The target is phosphopantetheine attachment site family protein: MTTAINTLELLRKEAAKILNIEAVESNVGLGELGIDSLNVVELIVFCEQLYGSIDPEQLNITQYTTLEQLDAQLHEQQTA

The starting antibody Fv, numbered sequentially along each chain, is: VH: QITLKESGPTLVKPTQTLTLTCTFSGFSLSTGVIRFSWIRQPPGKALEWLASIYRYDYKTYNPSLKSRLTVTKDTSKNQVVLTMTNMDPVDTATYYCARDSTIDPGYWGQGTLVTVSS VL: DIQMTQSPSSLSTSVGDRVTITCRASQDISGWLAWYQQKPGKAPKLLIYDANKLKSGVASRFSGSGSGTDFTFTISSLQPEDVATYFCQQNHSYPLTFGQGTKLEIK

A model of the two together, with the target as the first chain:
Amino acid sequence: MTTAINTLELLRKEAAKILNIEAVESNVGLGELGIDSLNVVELIVFCEQLYGSIDPEQLNITQYTTLEQLDAQLHEQQTA
Amino acid sequence: QITLKESGPTLVKPTQTLTLTCTFSGFSLSTGVIRFSWIRQPPGKALEWLASIYRYDYKTYNPSLKSRLTVTKDTSKNQVVLTMTNMDPVDTATYYCARDSTIDPGYWGQGTLVTVSS
Amino acid sequence: DIQMTQSPSSLSTSVGDRVTITCRASQDISGWLAWYQQKPGKAPKLLIYDANKLKSGVASRFSGSGSGTDFTFTISSLQPEDVATYFCQQNHSYPLTFGQGTKLEIK
Repeated sequence: MTTAINTLELLRKEAAKILNIEAVESNVGLGELGIDSLNVVELIVFCEQLYGSIDPEQLNITQYTTLEQLDAQLHEQQTA
Repeated sequence: QITLKESGPTLVKPTQTLTLTCTFSGFSLSTGVIRFSWIRQPPGKALEWLASIYRYDYKTYNPSLKSRLTVTKDTSKNQVVLTMTNMDPVDTATYYCARDSTIDPGYWGQGTLVTVSS
Repeated sequence: DIQMTQSPSSLSTSVGDRVTITCRASQDISGWLAWYQQKPGKAPKLLIYDANKLKSGVASRFSGSGSGTDFTFTISSLQPEDVATYFCQQNHSYPLTFGQGTKLEIK
């Protein structure tokens, strides 16, 4: 296999699964996608499974956070 | 240092099932996104991706071969296993396992040539 | 499926020359592209990932650029040990796909 993993696509697929729809846009805020405070917990649990270990307290997640921004925050934790 | 090594039969008869094992070492499985992939290369031809499996057990398969492929892992043994059913002479190729991650990508085993012949 | 087309299919140049290889994707793949080097009888070796990021331990004469559908791989000054076949590979969408390769030789 190849290079850096397209982790954004994995986040998009999981968000779509959580919302029970076919696809989601990666540049739209979580609130606009329909992800609420309970769904975001499911998404964070997925991120913990995907990365093995993350620090949720260092994630800046609001209704305005996009999947692209979440992906970037997760990558920043990996380089620290 | 990160290593991967493919093992399994080098000669298989048509219709038989091929099972290949990738044994890996030299890295932690506790951090970063980790994905193992199986890729093959027929002699003198381009690489073809077969399947991938993530540490969190998500699996993806080449749709042209999906009915013939199964990928599994056993993290206690540091192994990823590919099973490919109904082998045919056109499946003769060097089979590679590879490991990718968000931290340090791009590690491949040396490959193993599998010849499918009567 | 995303098709990857490389150009040229083969190239013969002199030591010290600048080498340029291009790769075109049939669909937008953003920056999810890798470049590999493969020598006969050996596994592919990753050189560049995410279009322009050099893998650790790889010589700085190798570089990559591009985004979207058009990508370029460059060797700034060809060395004898760079004789190989070079492949691009997209990592945007499954199935993962590879270019057909560019065979690089020295005159």

All structures and binding effects here are computed, not measured in a laboratory.

## Trial 1

Problem: A variant carries S to V at light position 30 and W to G at light 32, both in CDR-L1. Is its predicted binding better or worse?

Solution: Better, and both mutations carry forward. Light position 30 has no lasting contact either way. Light W32 gives up its packing against target A4, I5 and N6, while light D50 gains contact with target T2. The bulky tryptophan may hinder a better fit, though neither mutation is tested alone.

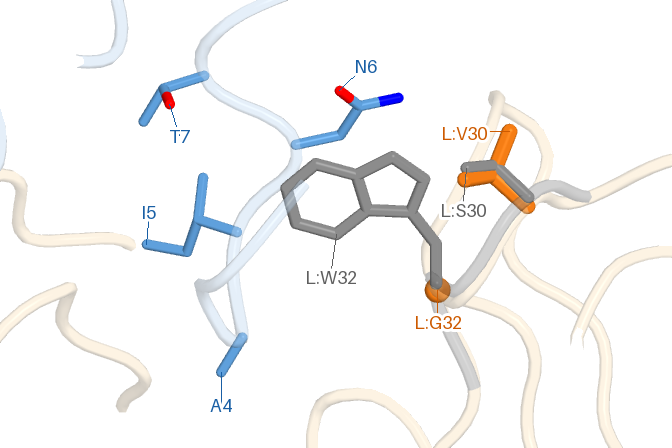
Light W32 to G and S30 to V, with old side chains gray, new ones orange, and target A4, I5, N6 and T7 blue. These views use one predicted model apiece and draw its polar contacts as dashes; the discussion ignores those that don't recur across predictions.

## Trial 2

Problem: Would predicted binding strengthen with S to A at heavy 30, R to Y at heavy 35, Y to W at heavy 58 and N to T at light 91?

Solution: No, it would weaken sharply, leaving no reliable binding geometry. Beforehand, heavy R35 and Y58 rest against target I5 and L10, and light N91 hydrogen-bonds to the backbone of target A4. Bulkier rings may crowd these sites, and threonine may fall short of that bond.

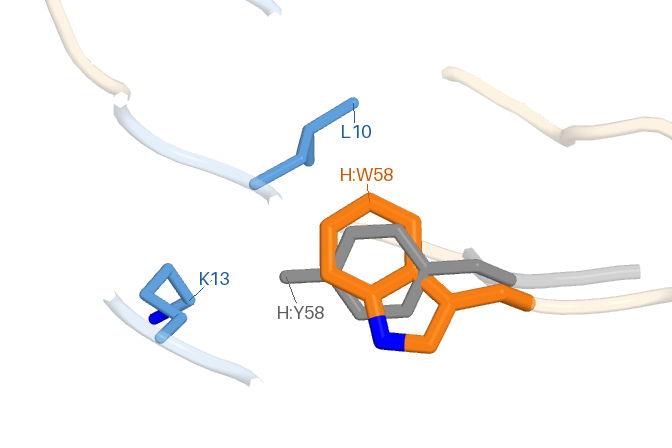
Heavy Y58 to W, overlaid on the earlier pose, with target L10 and K13.

## Trial 3

Problem: Is a variant with Y to Q at heavy 56 and D to I at heavy 100 predicted to bind more strongly?

Solution: No, it is predicted to bind far more weakly, and its placement is uncertain. Heavy Y56 in CDR-H2 normally covers target F46, Q49 and L50, while heavy D100 in CDR-H3 meets target I5. Polar glutamine may suit the largely hydrophobic helical patch poorly.

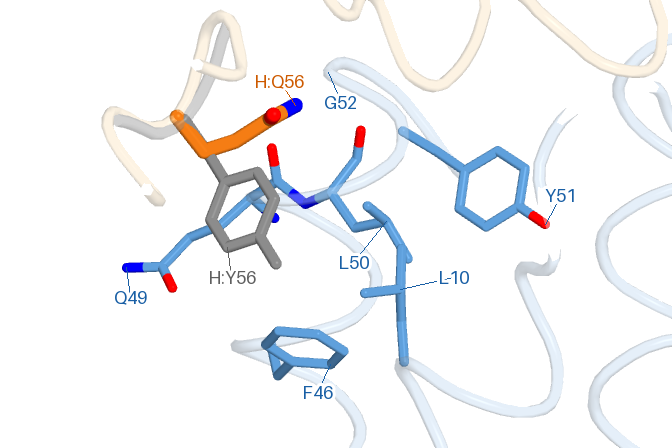
Heavy Y56 to Q, overlaid on the earlier pose, with target F46, Q49 and L50.

## Trial 4

Problem: Take Y to W at heavy 54, S to K at heavy 101, I to V at heavy 103 and Y to L at light 49. Does predicted binding rise or fall?

Solution: It falls steeply, with no trustworthy pose. Two packing tyrosines are replaced: heavy Y54, against target I5 and L10, and light framework Y49, against target A4. Their shapes may matter, but the blame cannot be divided.

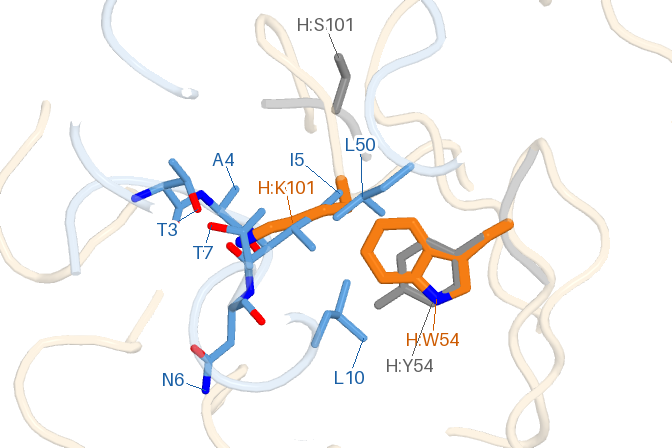
Heavy Y54 to W and S101 to K, overlaid on the earlier pose, with target A4, I5 and L10.

## Trial 5

Problem: With R to Q at heavy 55, Y to K at heavy 56, N to D at light 91 and H to K at light 92, would modelled binding strengthen?

Solution: No, it would weaken greatly, and the new contacts are unresolved. In the best design so far, heavy R55 hydrogen-bonds to the target backbone at L50 and Y51, as light N91 and H92 do at A4 and N6. Rearranging charges may upset these bonds.

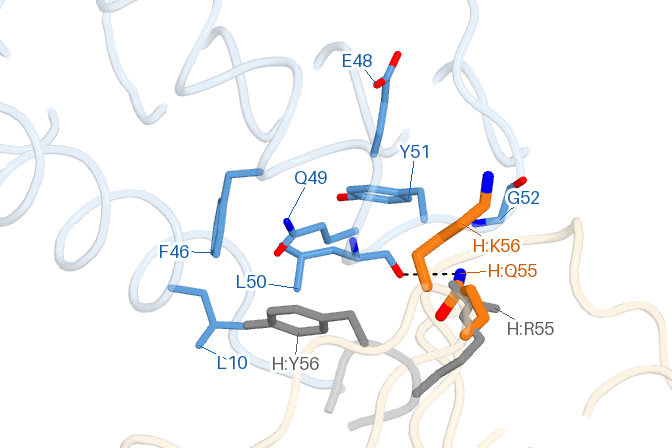
Heavy Y56 to K and R55 to Q, with target F46, Q49, L50 and Y51.

## Trial 6

Problem: Are Y to T at heavy 56 and N to W at light 91 predicted to tighten binding?

Solution: No, the prediction is much weaker, without a dependable pose. Threonine probably covers less of target F46 and L50, and tryptophan may not fit where light N91 bonds to target A4.

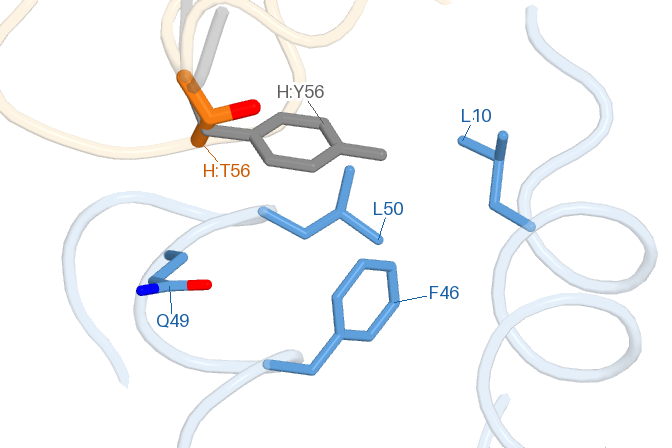
Heavy Y56 to T, overlaid on the earlier pose, with target F46, Q49 and L50.

## Trial 7

Problem: Does S to G at light 93, in CDR-L3, make predicted binding better or worse?

Solution: Far worse, and the complex becomes uncertain. The serine has no stable target contact, so contacts do not explain this. Glycine may loosen the loop carrying light N91 and H92.

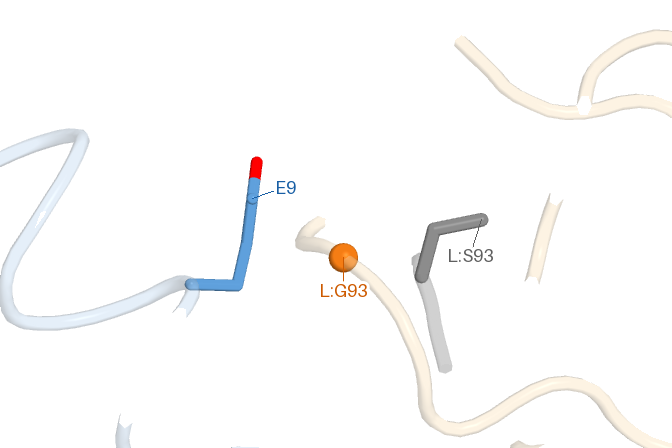
Light S93 to G, with target E9.

## Trial 8

Problem: If CDR-H1 carried T to A at heavy 31, would predicted binding get stronger?

Solution: No, it would drop sharply, with no clear placement. The threonine only grazes target Y51 and Q78, which hardly accounts for so large a loss.

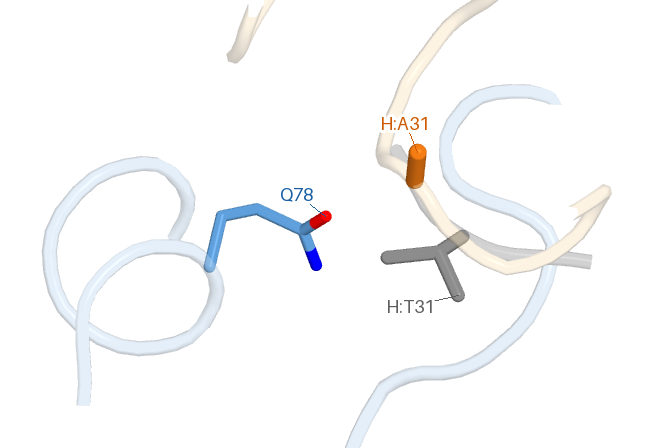
Heavy T31 to A, overlaid on the earlier pose, with target Q78.

## Trial 9

Problem: Is stronger binding expected from G to V at heavy 32 and I to Y at heavy 103?

Solution: No, much weaker binding is expected, and the pose is doubtful. The backbone of heavy G32 normally hydrogen-bonds to target Y51 and Q78, while heavy I103 just brushes Q78. Branched valine may obstruct that close approach, though the tyrosine could also contribute.

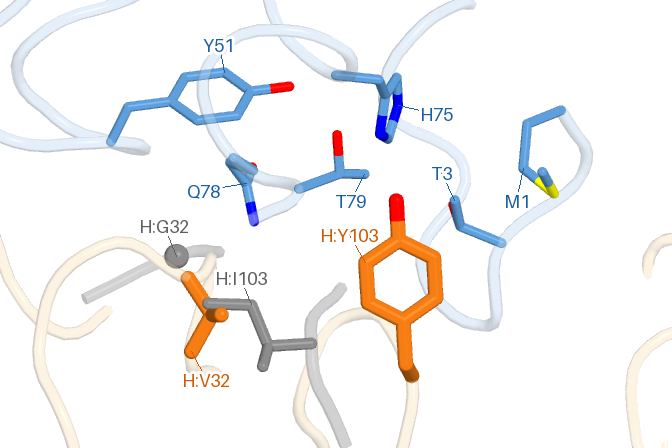
Heavy G32 to V and I103 to Y, with target Y51, H75 and Q78.

## Trial 10

Problem: Consider V to I at heavy 33, Y to E at heavy 58, N to L at light 91 and H to N at light 92. Is predicted binding better or worse?

Solution: Much worse, with no settled arrangement. Heavy V33 ordinarily nestles among target I5, T7, L50 and Y51, where room may be limited. Glutamate would put charge beside hydrophobic target L10, and leucine's side chain cannot hydrogen-bond to target A4.

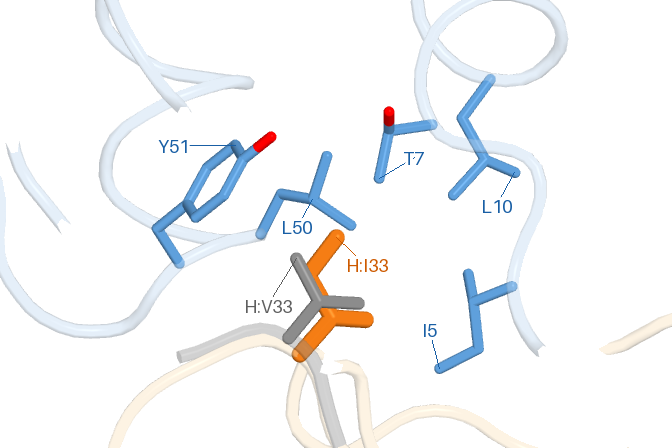
Heavy V33 to I, with target I5, T7, L50 and Y51.

## Trial 11

Problem: Would Y to L at heavy 56 and H to I at light 92 strengthen computed binding?

Solution: No, it would weaken greatly, leaving the contacts unknown. Leucine may fit target F46 and L50 poorly despite being hydrophobic, or isoleucine may disturb the backbone bond from light 92 to target N6.

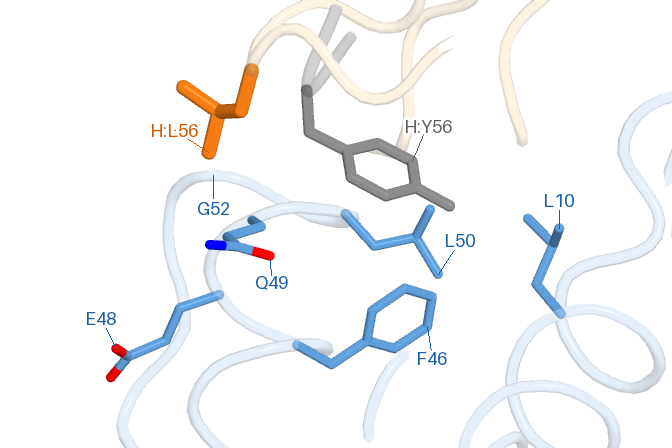
Heavy Y56 to L, with target F46, Q49 and L50.

## Trial 12

Problem: Is a variant with R to W at heavy 35, R to L at heavy 55, S to I at heavy 101 and N to I at light 91 predicted to bind more strongly?

Solution: No, the prediction is far weaker and offers no convincing pose. Hydrophobic replacements for heavy R55 and light N91 cannot make side-chain hydrogen bonds to the target backbone, and the other two may crowd target I5.

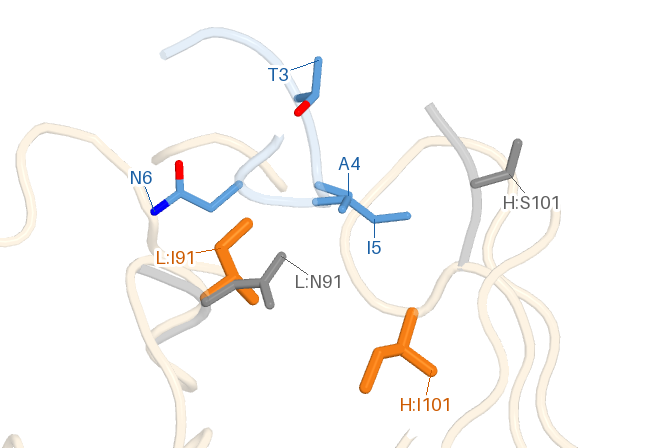
Light N91 to I and heavy S101 to I, overlaid on the earlier pose, with target A4 and I5.

## Trial 13

Problem: Does D to P at light 50, in CDR-L2, raise or lower predicted binding?

Solution: It lowers it greatly, and the geometry becomes unreliable. Light D50 lies against target T2 and T3 and hydrogen-bonds to the backbone of T3 and A4. Proline lacks that polar side chain and may also bend the loop.

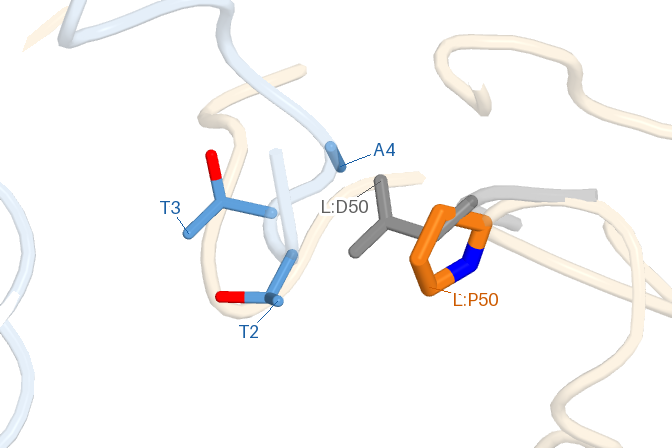
Light D50 to P, overlaid on the earlier pose, with target T2, T3 and A4.

## Trial 14

Problem: If the binder carried G to Y at heavy 32, would modelled binding get stronger?

Solution: No, it would fall steeply, with no credible pose. As with valine, a side chain here probably blocks the backbone pairing with target Y51, and this time the mutation stands alone.

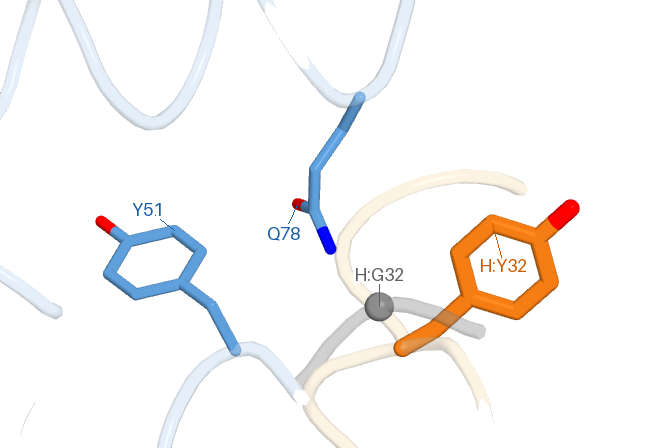
Heavy G32 to Y, with target Y51 and Q78.

## Trial 15

Problem: Are R to Q at heavy 55 and S to E at light 93 predicted to strengthen binding?

Solution: No, predicted binding is far weaker. Light E93 forms a salt bridge with target K13 but sits near the like-charged target E9. Heavy 55 loses its bonds to the backbone of target L50 and Y51, heavy V33 leaves target I5 and L50, and heavy Y56 trades target F46 for Y51 and G52. The new contacts apparently cannot repay these losses.

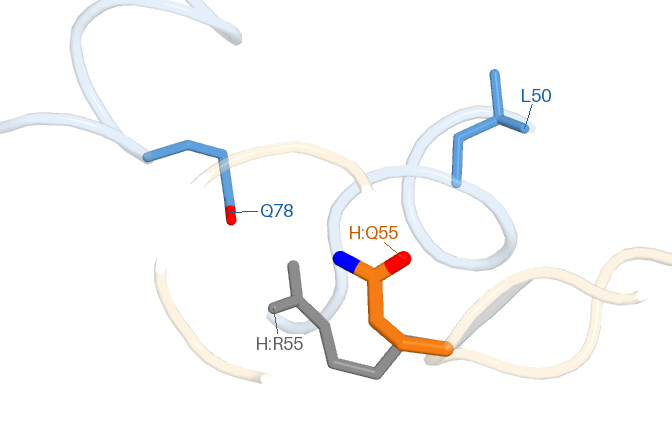
Heavy R55 to Q, with the old binder overlaid on the new pose, and target L50 and Q78.

## Trial 16

Problem: A variant has Y to I at heavy 56, G to F at light 32, K to T at light 53 and Y to T at light 94. Is predicted binding better or worse?

Solution: Better, and all four carry forward. Heavy I56 keeps the contacts with target F46, Q49 and L50, and light F32 adds packing against target T2, T3, I5 and N6. Light 53 loses a faint contact with target T2, while light T94 skims target K13. Heavy R55 gains a bond to the backbone of target Q49, although heavy Y54 leaves target I5. Phenylalanine may fill space that tryptophan fits awkwardly, but no single mutation can take the credit.

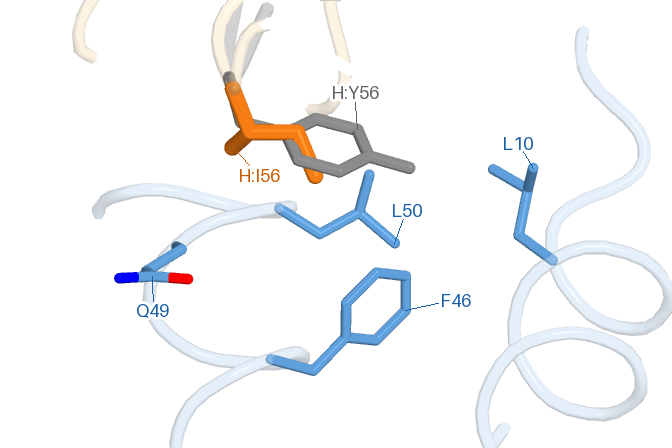
Heavy Y56 to I, with target F46, Q49 and L50.

## Trial 17

Problem: Would adding Y to F at heavy 58 and S to R at heavy 101 strengthen predicted binding?

Solution: No, it would weaken sharply. Heavy F58 still meets target L10 and heavy R101 scarcely reaches target I5, but the pose shifts and light F32 loses target T3 and I5. The long, charged arginine or the missing hydroxyl could be responsible.

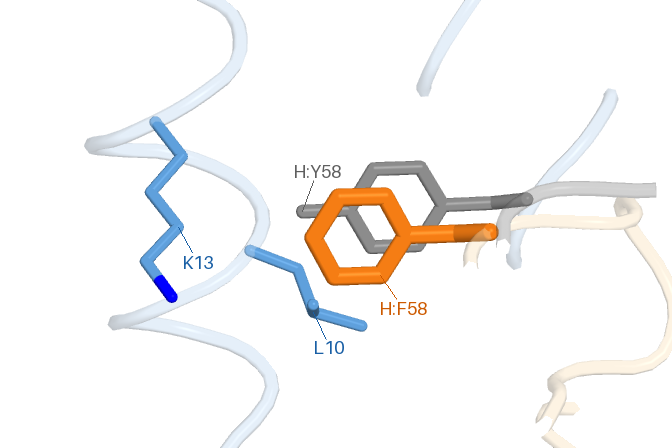
Heavy Y58 to F, with target L10 and K13.

## Trial 18

Problem: Is I to S at heavy 103, in CDR-H3, predicted to give stronger binding than the best design so far?

Solution: Yes, predicted binding improves, and the mutation is kept. Serine drops a glancing contact with target Q78. Heavy T102 gains a backbone-to-backbone hydrogen bond with target A4, and heavy T31 and V33 pick up target G52 and T7, respectively. Heavy I56 loses target F46, and light F32 loses target T3 and I5. A small polar residue may let the loop settle more favorably.

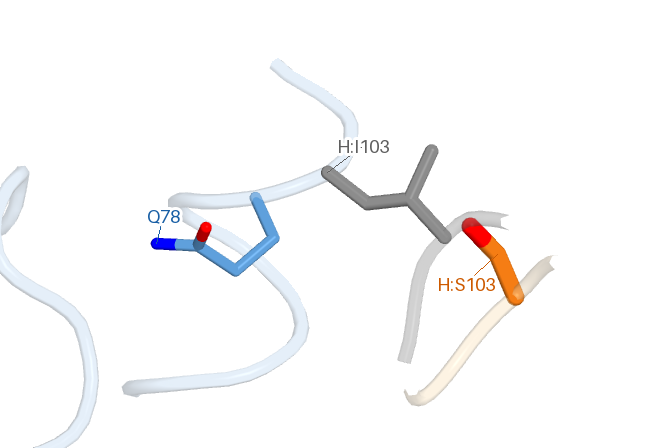
Heavy I103 to S, with target Q78.

## The final design

The best design overall combines trials 1, 16 and 18: VH: QITLKESGPTLVKPTQTLTLTCTFSGFSLSTGVIRFSWIRQPPGKALEWLASIYRIDYKTYNPSLKSRLTVTKDTSKNQVVLTMTNMDPVDTATYYCARDSTSDPGYWGQGTLVTVSS VL: DIQMTQSPSSLSTSVGDRVTITCRASQDIVGFLAWYQQKPGKAPKLLIYDANTLKSGVASRFSGSGSGTDFTFTISSLQPEDVATYFCQQNHSTPLTFGQGTKLEIK

It is predicted to bind far better than the starting design, with moderate confidence in its interface.

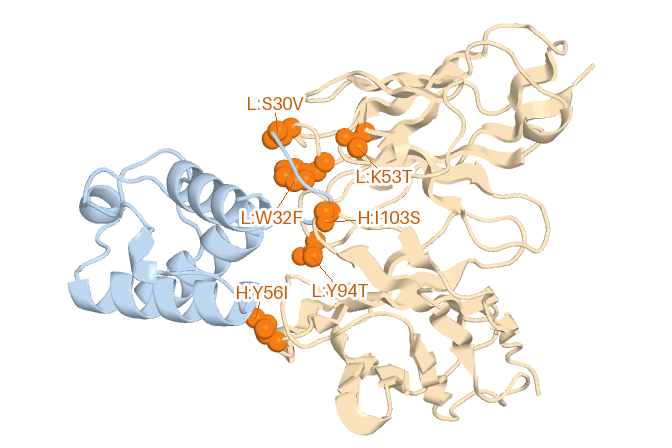
The final complex, with the target pale blue, the binder pale orange and side chains changed from the start as orange spheres.

The predictions favor hydrophobic packing around target I5, L10 and L50, supplied by compact heavy V33, aromatic heavy Y54 and Y58, and heavy I56. They also favor hydrogen bonds to the target backbone. Glycine at heavy 32 and arginine at heavy 55 hold the helix end at target Q49 to Y51, while polar light D50 and N91 and the backbone of heavy T102 hold target A4. Serine is preferred over isoleucine at heavy 103, and phenylalanine suits light 32, though it is tested only in combination.

The predictions disfavor bulk at heavy 32, alanine at heavy 31, proline at light 50 and glycine at light 93. Every variant replacing heavy R55 or light N91 also fares much worse, always alongside other mutations, so keeping both is the safer choice.